# Nanobody substitutions against a TIGR01244 family protein

The target is a TIGR01244 family protein from Tardibacter chloracetimidivorans.

Target sequence: MFKKLDEKTFVAGQIAPADLAEARTTGITLVINNRPDGEAPGQPGGSEIEAAARAAGMDYAAIPVSGGFSMEQVEAMRTALESADGPVLAFCRSGTRSTNLWSLARASMGDSPQSLSEKAAAQGYDLSPLMGALTQLSSKS

Starting nanobody, numbered sequentially rather than by an antibody scheme: DVQLVESGGGLVQPGGSLRLSCAASESIAKYLFMAWYRQGPGEQRELVAVISDDGGANYADSVKGRFTISRDNAKNMVYLLMSNLRPEDTAVYYCNRLLGGPWGQGTQVTVSS

Modelled complex:
């Protein structure tokens, strides 16, 4: 199940190659993999997901997140969101890392932390630990 | 895998001050945010202060105006200067990357008359 954060961005837990047909039907144009390879037994490899996404007519980017966030990850996510021609699907193990990274990228583009928190909460993701960080990023844009 | 060692805690009277230190085993310069958390008796760990790579800081309302977070990327250190301490500040204090893990042992701060 893909969870809609805003008009441009969906998040999900770990997807399988078979899920890419549904993503295409949903209108997704870019798949972003936020999960490092090898986190769990039986985890689909990123290259396998990439191949399935491209076969279904979508682009693919890997921005792996394992602990904390670097400026490079936030900038890569911002670039991916800004450059996508249509809706984006970002995934990790549960969608939490993808949602957190989305919020940091959106805040760096000027979105309000409260608006981001409300959108995430509507899909069951808690941004309260990030509110100070989101405030700082949004005030600089 | 970064290791973090907190120090500087102790027993202090209400109104007192302490400076906590956090030594990281590797460079912290790449992390956009570093943070201090605390965990009181029987409570969940809560975020106390966060600092960005360029020095901008935010604080929980309960400590705003009394605590100051700083970081020294060259020395791989994060600090928390606590002033005007209150009994409700009693907790084990931890530093980490924002939304990071694993956790160190923390440093105990006890504010008691």
């Amino acid at each position: 199940m893909f969870k809609k954060l805003d008009e441009k961005t969906f998040v999900a837990g770990q997807i399988a190659p078979a899920d890419l047909a549904e993503a295409r039907t949903t209108g997704i144009t870019l798949v972003i993999n936020n999960r490092p390879d090898g986190e769990a037994p039986g985890q689909p490899g990123g290259s396998e997901i990439e191949a399935a996404a491209r076969a279904a007519g979508m682009d693919y980017a890997a921005i792996p997140v394992s602990g904390g966030f670097s400026m490079e990850q936030v900038e890569a996510m911002r670039t991916a969101l800004e450059s996508a021609d249509g809706p984006v699907l970002a995934f990790c193990r549960s969608g939490t890392r993808s949602t957190n990274l989305w919020s940091l990228a959106r805040a760096s583009m000027g979105d309000s932390p409260q608006s981001l928190s409300e959108k995430a909460a509507a899909q069951g993701y808690d941004l309260s630990p990030l509110m100070g960080a989101l405030t700082q990023l949004s005030s600089k844009s | 895998d970064v290791q973090l060692v907190e120090s500087g805690g102790g027993l202090v009277q209400p109104g007192g001050s302490l400076r906590l230190s956090c030594a990281a085993s590797e460079s912290i310069a790449k992390y956009l945010f570093m943070a201090w958390y605390r965990q009181g008796p029987g409570e969940q760990r809560e975020l106390v202060a966060v600092i960005s790579d360029d020095g901008g800081a935010n604080y929980a309302d309960s400590v705003k105006g009394r605590f100051t977070i700083s970081r020294d990327n060259a020395k791989n250190m994060v600090y928390l200067l606590m002033s005007n301490l209150r009994p409700e500040d009693t907790a084990v204090y931890y530093c980490n990357r924002l939304l990071g893990g694993p956790w160190g042992q923390g440093t105990q701060v006890t504010v008691s008359s």

All structures and effects on binding described here are computed by a structure prediction model, not measured in a laboratory.

## 1. Positions 33 and 50

The nanobody carrying F33→V/V50→Y ranks far worse than the starting design, which remains the template. In the template, F33 of CDR1 lies against the target's helical A133 and L137, and V50 of CDR2 rests on target G132. The variant cannot be placed reliably on the target. Valine may be too short to replace the aromatic ring, and tyrosine too large for a close approach to the helix, but the two effects cannot be separated.

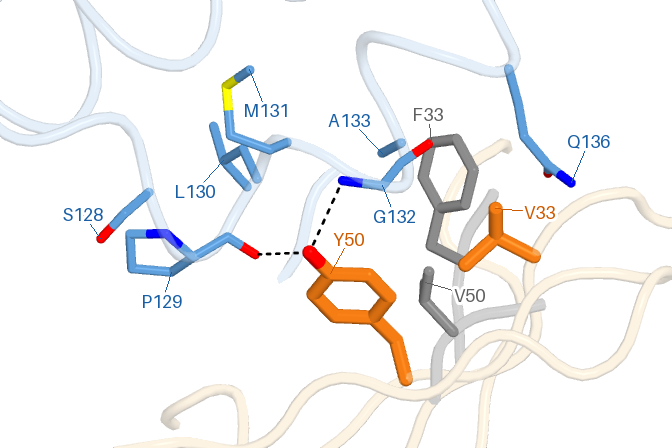
F33→V/V50→Y near target G132, A133 and Q136, with old side chains in gray, new ones in orange and target residues in blue. Each close-up shows one of several predicted models, with close polar atoms joined by dashes; the discussion ignores those that don't recur across predictions.

## 2. Positions 33 and 97

With F33→M/R97→K, the design ranks far worse. Methionine keeps binder position 33 hydrophobic but trades the rigid ring on target A133 and L137 for a flexible chain. In CDR3, lysine keeps the charge of R97, which only grazes target G67 and G68, but offers fewer hydrogen bond donors. The predicted binding mode is uncertain, so similar chemistry is not enough at one or both positions.

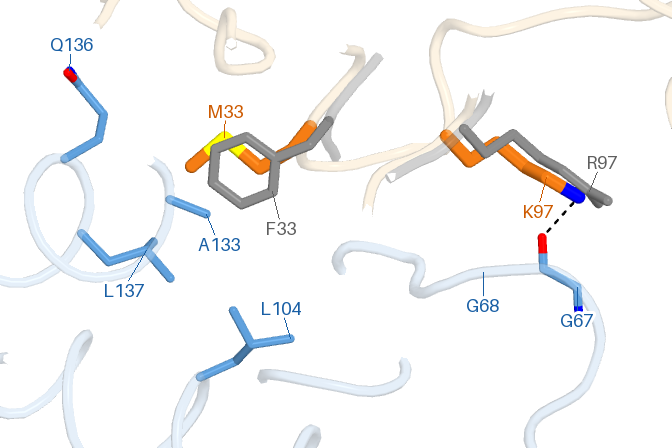
F33→M/R97→K with target G67, G68, A133 and L137.

## 3. Positions 31 and 57

Y31→F/A57→G ranks worse than the template. Both original residues are peripheral: binder Y31 brushes target G67 and F69, and binder A57 brushes target Q136. The substitutions remove only a hydroxyl and a methyl group, yet no dependable complex emerges. Glycine might loosen CDR2, but these faint contacts do not explain the result.

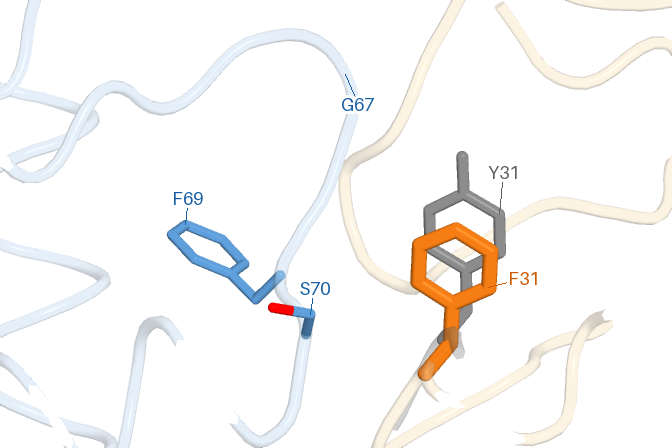
Y31→F beside target G67, F69 and S70.

## 4. Positions 54 and 98

The pair D54→E/L98→K ranks far worse. In the template, D54 of CDR2 forms a salt bridge with target K140, and L98 of CDR3 makes hydrophobic contact with target L130. Glutamate keeps the charge but changes its reach, while lysine brings a charge to a nonpolar contact. The latter seems the more disruptive change, although neither is tested alone and the variant's placement is too uncertain to interpret.

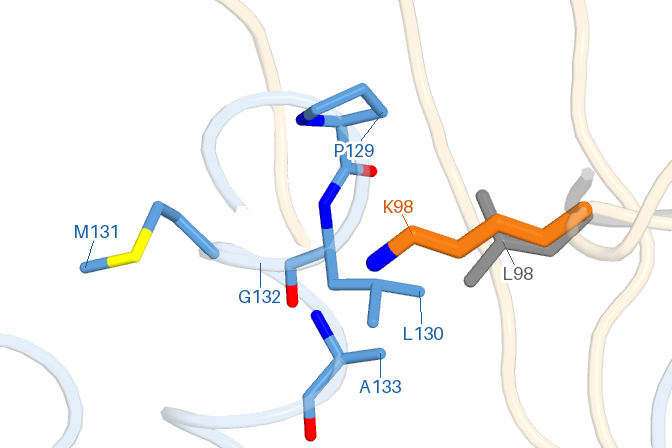
L98→K near target P129, L130 and A133, with the variant superposed on the template's pose.

## 5. Positions 30 and 32

K30→R/L32→I, both in CDR1, ranks about level with the template and is not adopted. Binder K30 only skims target F69, S70 and M71, whereas R30 makes a backbone-to-backbone hydrogen bond with M71. I32 keeps the main-chain bond from L32 to target F69 and its contact with M71, and also reaches S70 and V74.

Elsewhere, binder V50 loses contact with target G132, and binder L99 with target N100. Gains and losses may cancel, and position 32 appears to tolerate a second aliphatic residue of the same size.

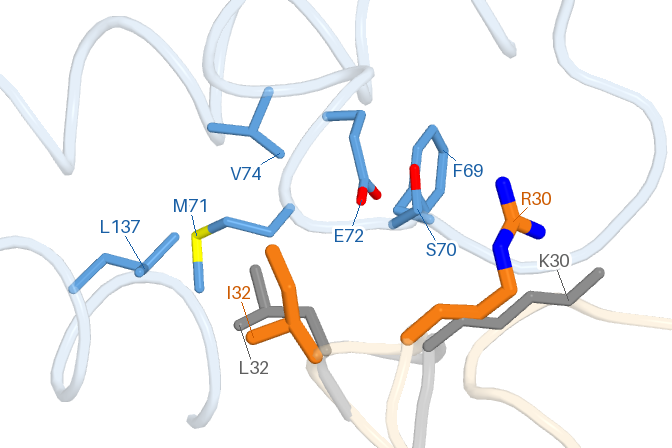
K30→R/L32→I with target F69, S70, M71 and V74.

## 6. Positions 33 and 99

After F33→N/L99→N, the design ranks far worse. Binder F33 normally covers target A133 and L137, while L99 of CDR3 sits among target F69, N100, P129 and L130. Both surfaces are largely nonpolar, so an asparagine would probably give up water without finding enough hydrogen bond partners. The model settles on no clear binding mode, and either substitution could be responsible.

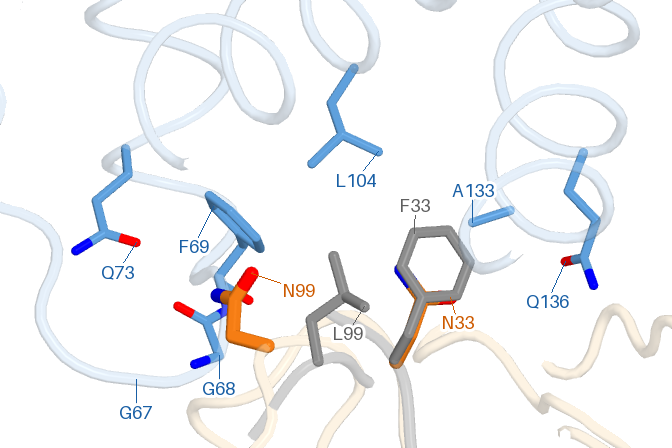
F33→N/L99→N near target F69, L104 and A133, with the variant overlaid on the template's pose.

## 7. Positions 58 and 100

N58→T/G100→S ranks far better and becomes the new template. Binder N58 simply rests against target G132 and Q136. T58 keeps both contacts and adds hydrogen bonds to the backbone of G132 and to Q136. Because glycine leaves the helix backbone exposed, a short hydroxyl-bearing side chain plausibly suits this spot.

In CDR3, G100 only just meets target G68, whereas S100 lies against G67. Binder V50 loses its contact with target G132, and binder L99 its contact with target N100. The new hydrogen bonds offer a likely explanation for the gain, but the credit belongs to the pair.

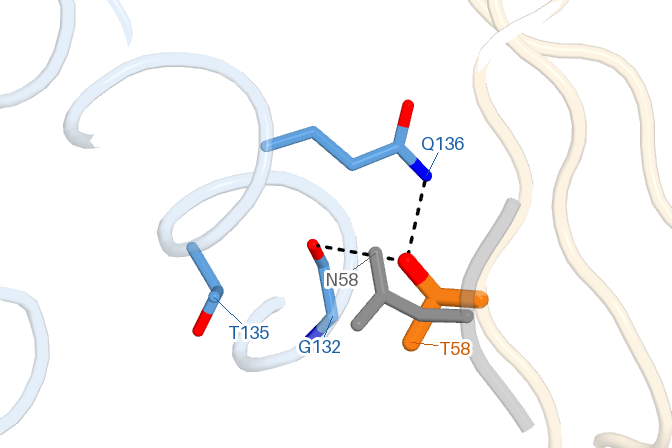
N58→T with target G132, T135 and Q136.

## 8. Positions 30 and 99

Against the updated template, K30→F/L99→Q ranks far worse and yields no trustworthy complex. Binder K30 has only marginal contact with target F69, S70 and M71, whereas binder L99 now rests on target P129 and L130. As in step 6, an amide at position 99 accompanies a large decline. This suggests that a polar group is poorly suited there, although F30 could also contribute.

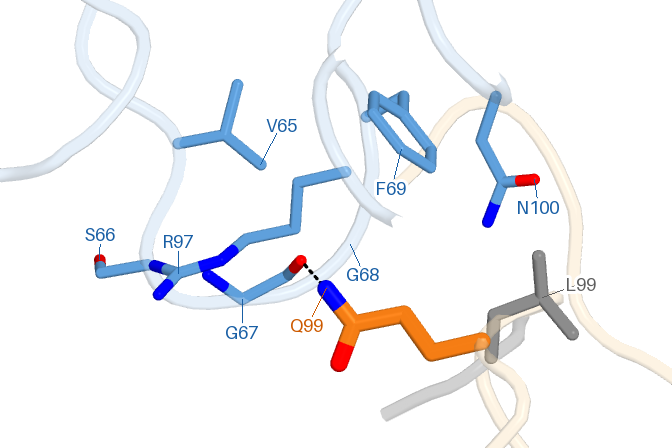
L99→Q near target G67, G68, F69 and N100.

## 9. Positions 98 and 100

The CDR3 combination L98→V/S100→L ranks far worse. Valine shortens the binder side chain that reaches target L130, while leucine adds bulk where serine lies close to target G67. Lost hydrophobic contact, crowding at the target's glycine loop, or both could be responsible. The variant's position is too poorly defined to decide.

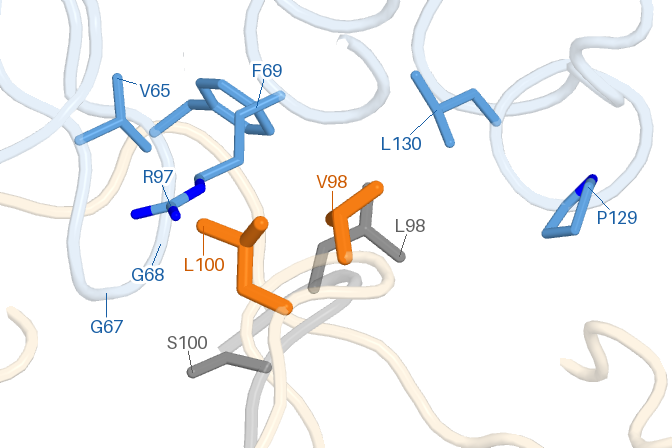
L98→V/S100→L with target G67, G68, P129 and L130.

## 10. Positions 50 and 100

With V50→S/S100→Q, the nanobody again ranks far worse, and its binding mode is unresolved. In this template, binder V50 only grazes target Q136, so serine removes little direct contact, though it may weaken the nanobody's own packing. Glutamine, like leucine in step 9, enlarges the residue facing target G67. That both variants decline hints that size matters more than polarity at binder position 100.

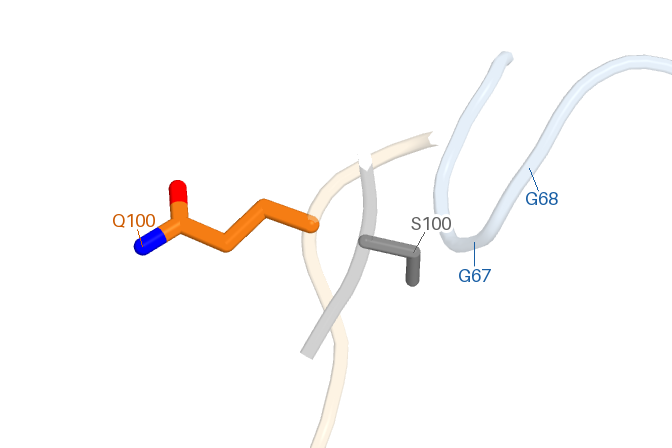
S100→Q beside target G67 and G68, with the variant superposed on the template's pose.

## 11. Position 32

On its own, L32→Y ranks far worse. Binder Y32 retains the backbone hydrogen bond with target F69 and the contact with M71, and even gains a hydrogen bond to K140. However, it loses the contact that L32 makes with target S70, and binder R97 loses the hydrogen bond to the target's G67 backbone that it makes in this template.

The larger ring may disturb how the nanobody sits along the target's G67–S70 loop. Whatever the cause, the added hydrogen bond does not compensate.

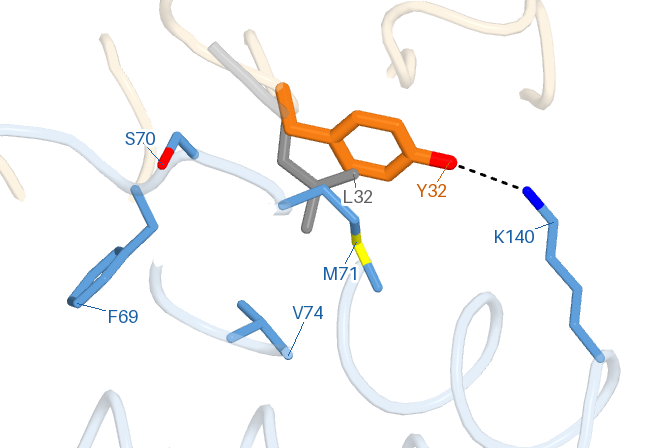
L32→Y with target F69, S70, M71 and K140.

## 12. Positions 52 and 57

The CDR2 pair S52→A/A57→V ranks worse. Binder S52 forms a hydrogen bond with target Q136, whereas A52, lacking the hydroxyl, only brushes Q136 and K140. V57 stays as marginal to Q136 as A57.

Binder Y31, F33 and L98 gain contacts with target G68, Q136 and A133, respectively, but binder R97 again loses its bond to the G67 backbone. The lost hydrogen bonds seem to outweigh the extra packing.

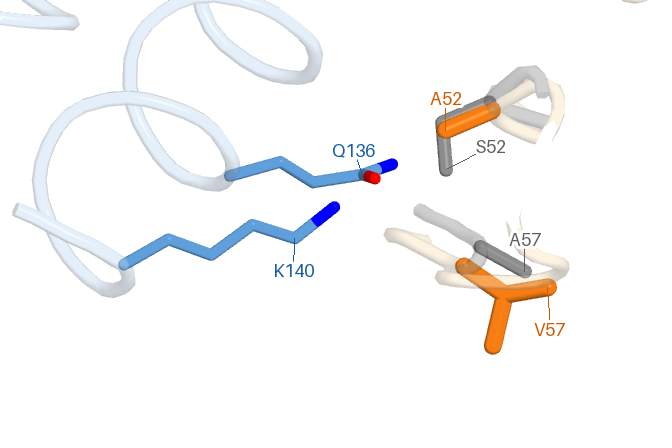
S52→A/A57→V with target Q136 and K140.

## 13. Positions 31 and 53

Y31→I/D53→S ranks better, and both substitutions enter the template. Binder Y31 makes glancing contact with target G67 and F69, and I31 does so with F69 alone. Neither aspartate nor serine at binder position 53 touches the target consistently. The contacts therefore do not explain the gain, which might instead reflect the preferred shapes of CDR1 and CDR2.

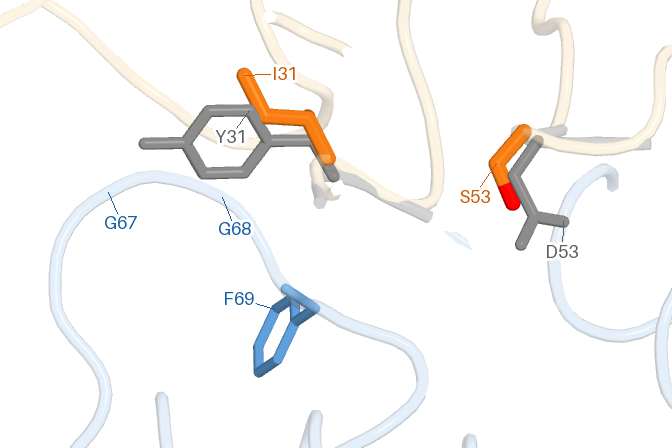
Y31→I/D53→S with target G67, G68 and F69.

## 14. Positions 30 and 32

On this template, K30→F/L32→Y ranks far worse, with no reliable placement on the target. Binder K30 lies at the fringe of target residues F69 to E72, while binder L32 contacts S70 and M71 and bonds to the F69 backbone. Since L32→Y alone produces a large decline in step 11, tyrosine is the likelier cause, and little can be concluded about F30.

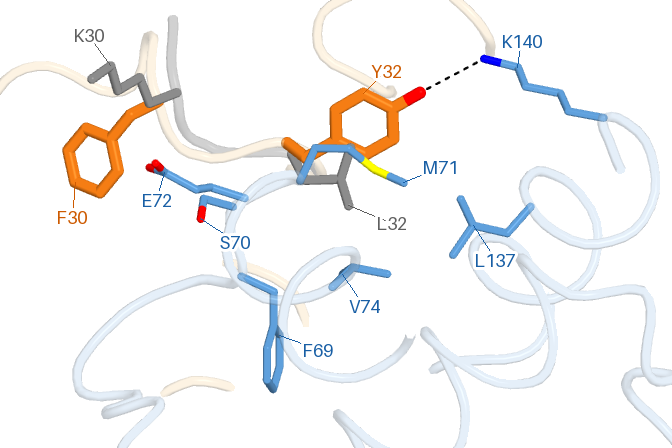
K30→F/L32→Y with target F69, S70, M71 and E72.

## 15. Positions 52 and 100

The variant S52→F/S100→K ranks far worse. Phenylalanine removes the hydroxyl through which binder S52 can bond to target Q136 and puts a large ring beside the helix. Lysine places a long, charged chain where binder S100 now lightly meets target G67 and G68. No convincing complex is predicted. Both changes echo earlier declines, which involve losing the hydroxyl at 52 or enlarging residue 100.

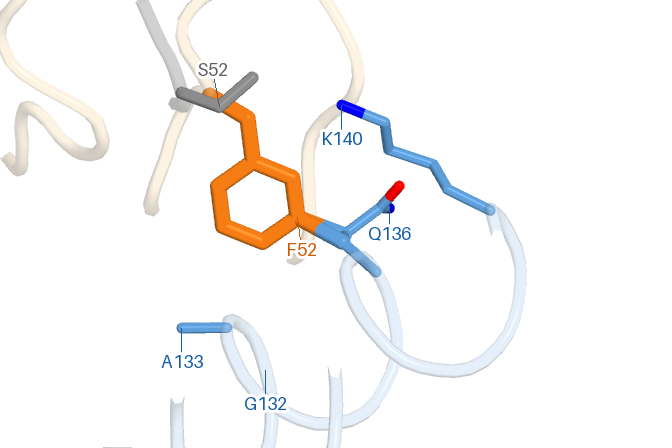
S52→F near target G132, A133, Q136 and K140.

## 16. Positions 31 and 33

I31→Y/F33→T ranks far worse and leaves the binding mode in doubt. The first substitution restores the original tyrosine where binder I31 grazes target F69. The second replaces the ring on target A133 and L137 with a small, partly polar side chain. Because Y31 is compatible with a defined complex in earlier templates, the loss of F33 is the stronger suspect.

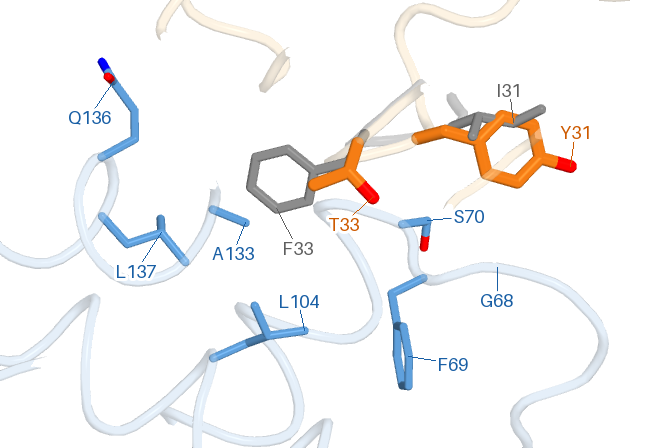
I31→Y/F33→T with target F69, A133 and L137.

## 17. Positions 30 and 99

With K30→F/L99→A, the design ranks better and replaces the template. Binder F30, much like K30, only skims target F69, S70 and M71. A99 keeps the contact with target P129 but gives up L130. Meanwhile, the binder's framework residue Y37 gains contact with P129 and a hydrogen bond to its backbone, and binder F33 extends to target Q136.

A smaller residue at 99 may let the framework approach more closely. F30 also appears in step 8, so that decline more probably reflects glutamine at 99, although the templates differ.

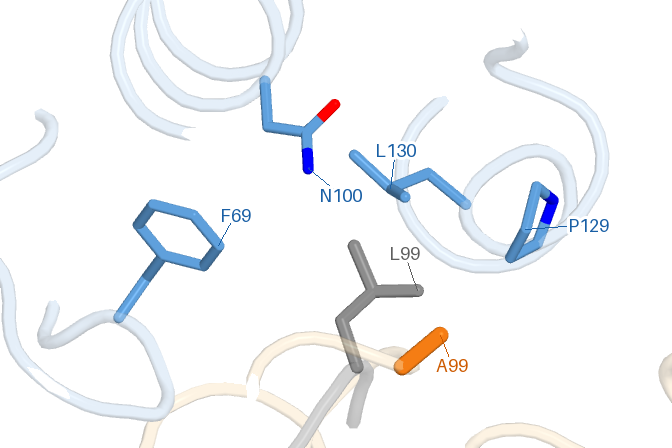
L99→A with target F69, N100, P129 and L130.

## 18. Position 30

The single substitution F30→I ranks better and is carried forward. Binder F30 has only fleeting contact with target F69, S70 and M71, whereas I30 settles against S70. The compact, branched side chain probably fits this edge of the loop more closely than the ring does.

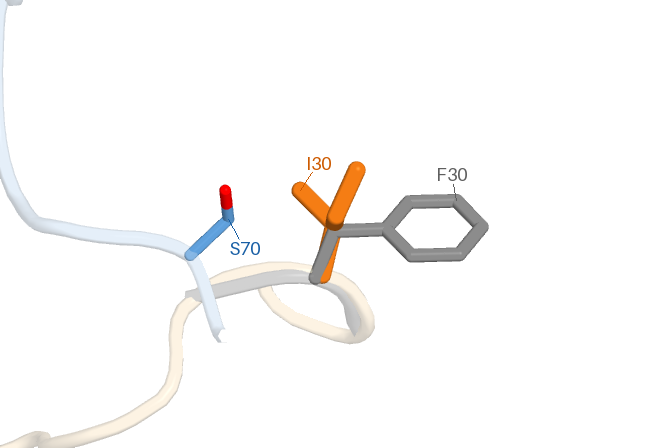
F30→I beside target S70.

## The best design and what the target favors

The design from step 18 is the best overall. It ranks far better than the start, has a confidently predicted interface, and carries K30→I/Y31→I/D53→S/N58→T/L99→A/G100→S.

Final nanobody: DVQLVESGGGLVQPGGSLRLSCAASESIAIILFMAWYRQGPGEQRELVAVISSDGGATYADSVKGRFTISRDNAKNMVYLLMSNLRPEDTAVYYCNRLASGPWGQGTQVTVSS

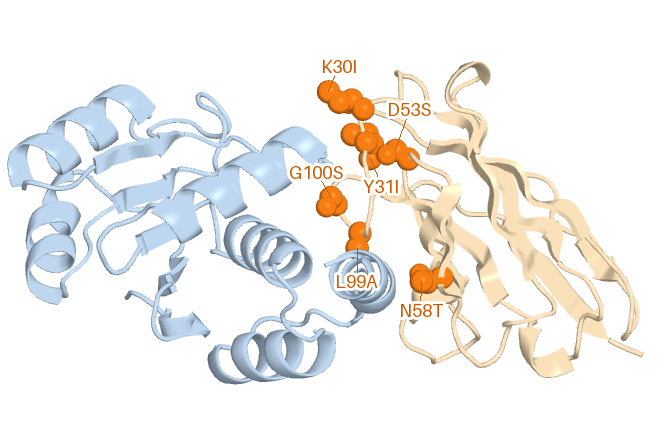
The final complex, with the target in pale blue, the binder in pale orange and side chains that differ from the start as orange spheres.

Along the target's helical surface from P129 to K140, the predictions favor nonpolar contacts flanked by short polar residues. Binder F33 covers A133, Q136 and L137, V50 meets G132 and A133, and L98 meets L130 and A133. A small, nonpolar A99 shares P129 with framework Y37, which bonds to its backbone. Binder T58 forms hydrogen bonds with G132 and Q136, the backbones of V50 and G56 also bond to Q136, and D54 pairs with K140. Serine appears preferable at binder position 52, although its bond to Q136 is not a feature of the final model.

Along the target's G67–M71 stretch, the predictions favor backbone hydrogen bonds and aliphatic or small side chains. Binder L32 bonds to the F69 backbone and contacts S70 and M71, with I30 on S70 and I31 on G68. Binder R97 bonds to the G67 backbone, and the small S100 lies against the same glycine.

The clearest substitution to avoid is tyrosine at binder position 32. The predictions also disfavor replacing F33 or L98, removing the hydroxyl at 52, placing an amide at 99 and enlarging residue 100, though these lessons come from paired substitutions and are less certain.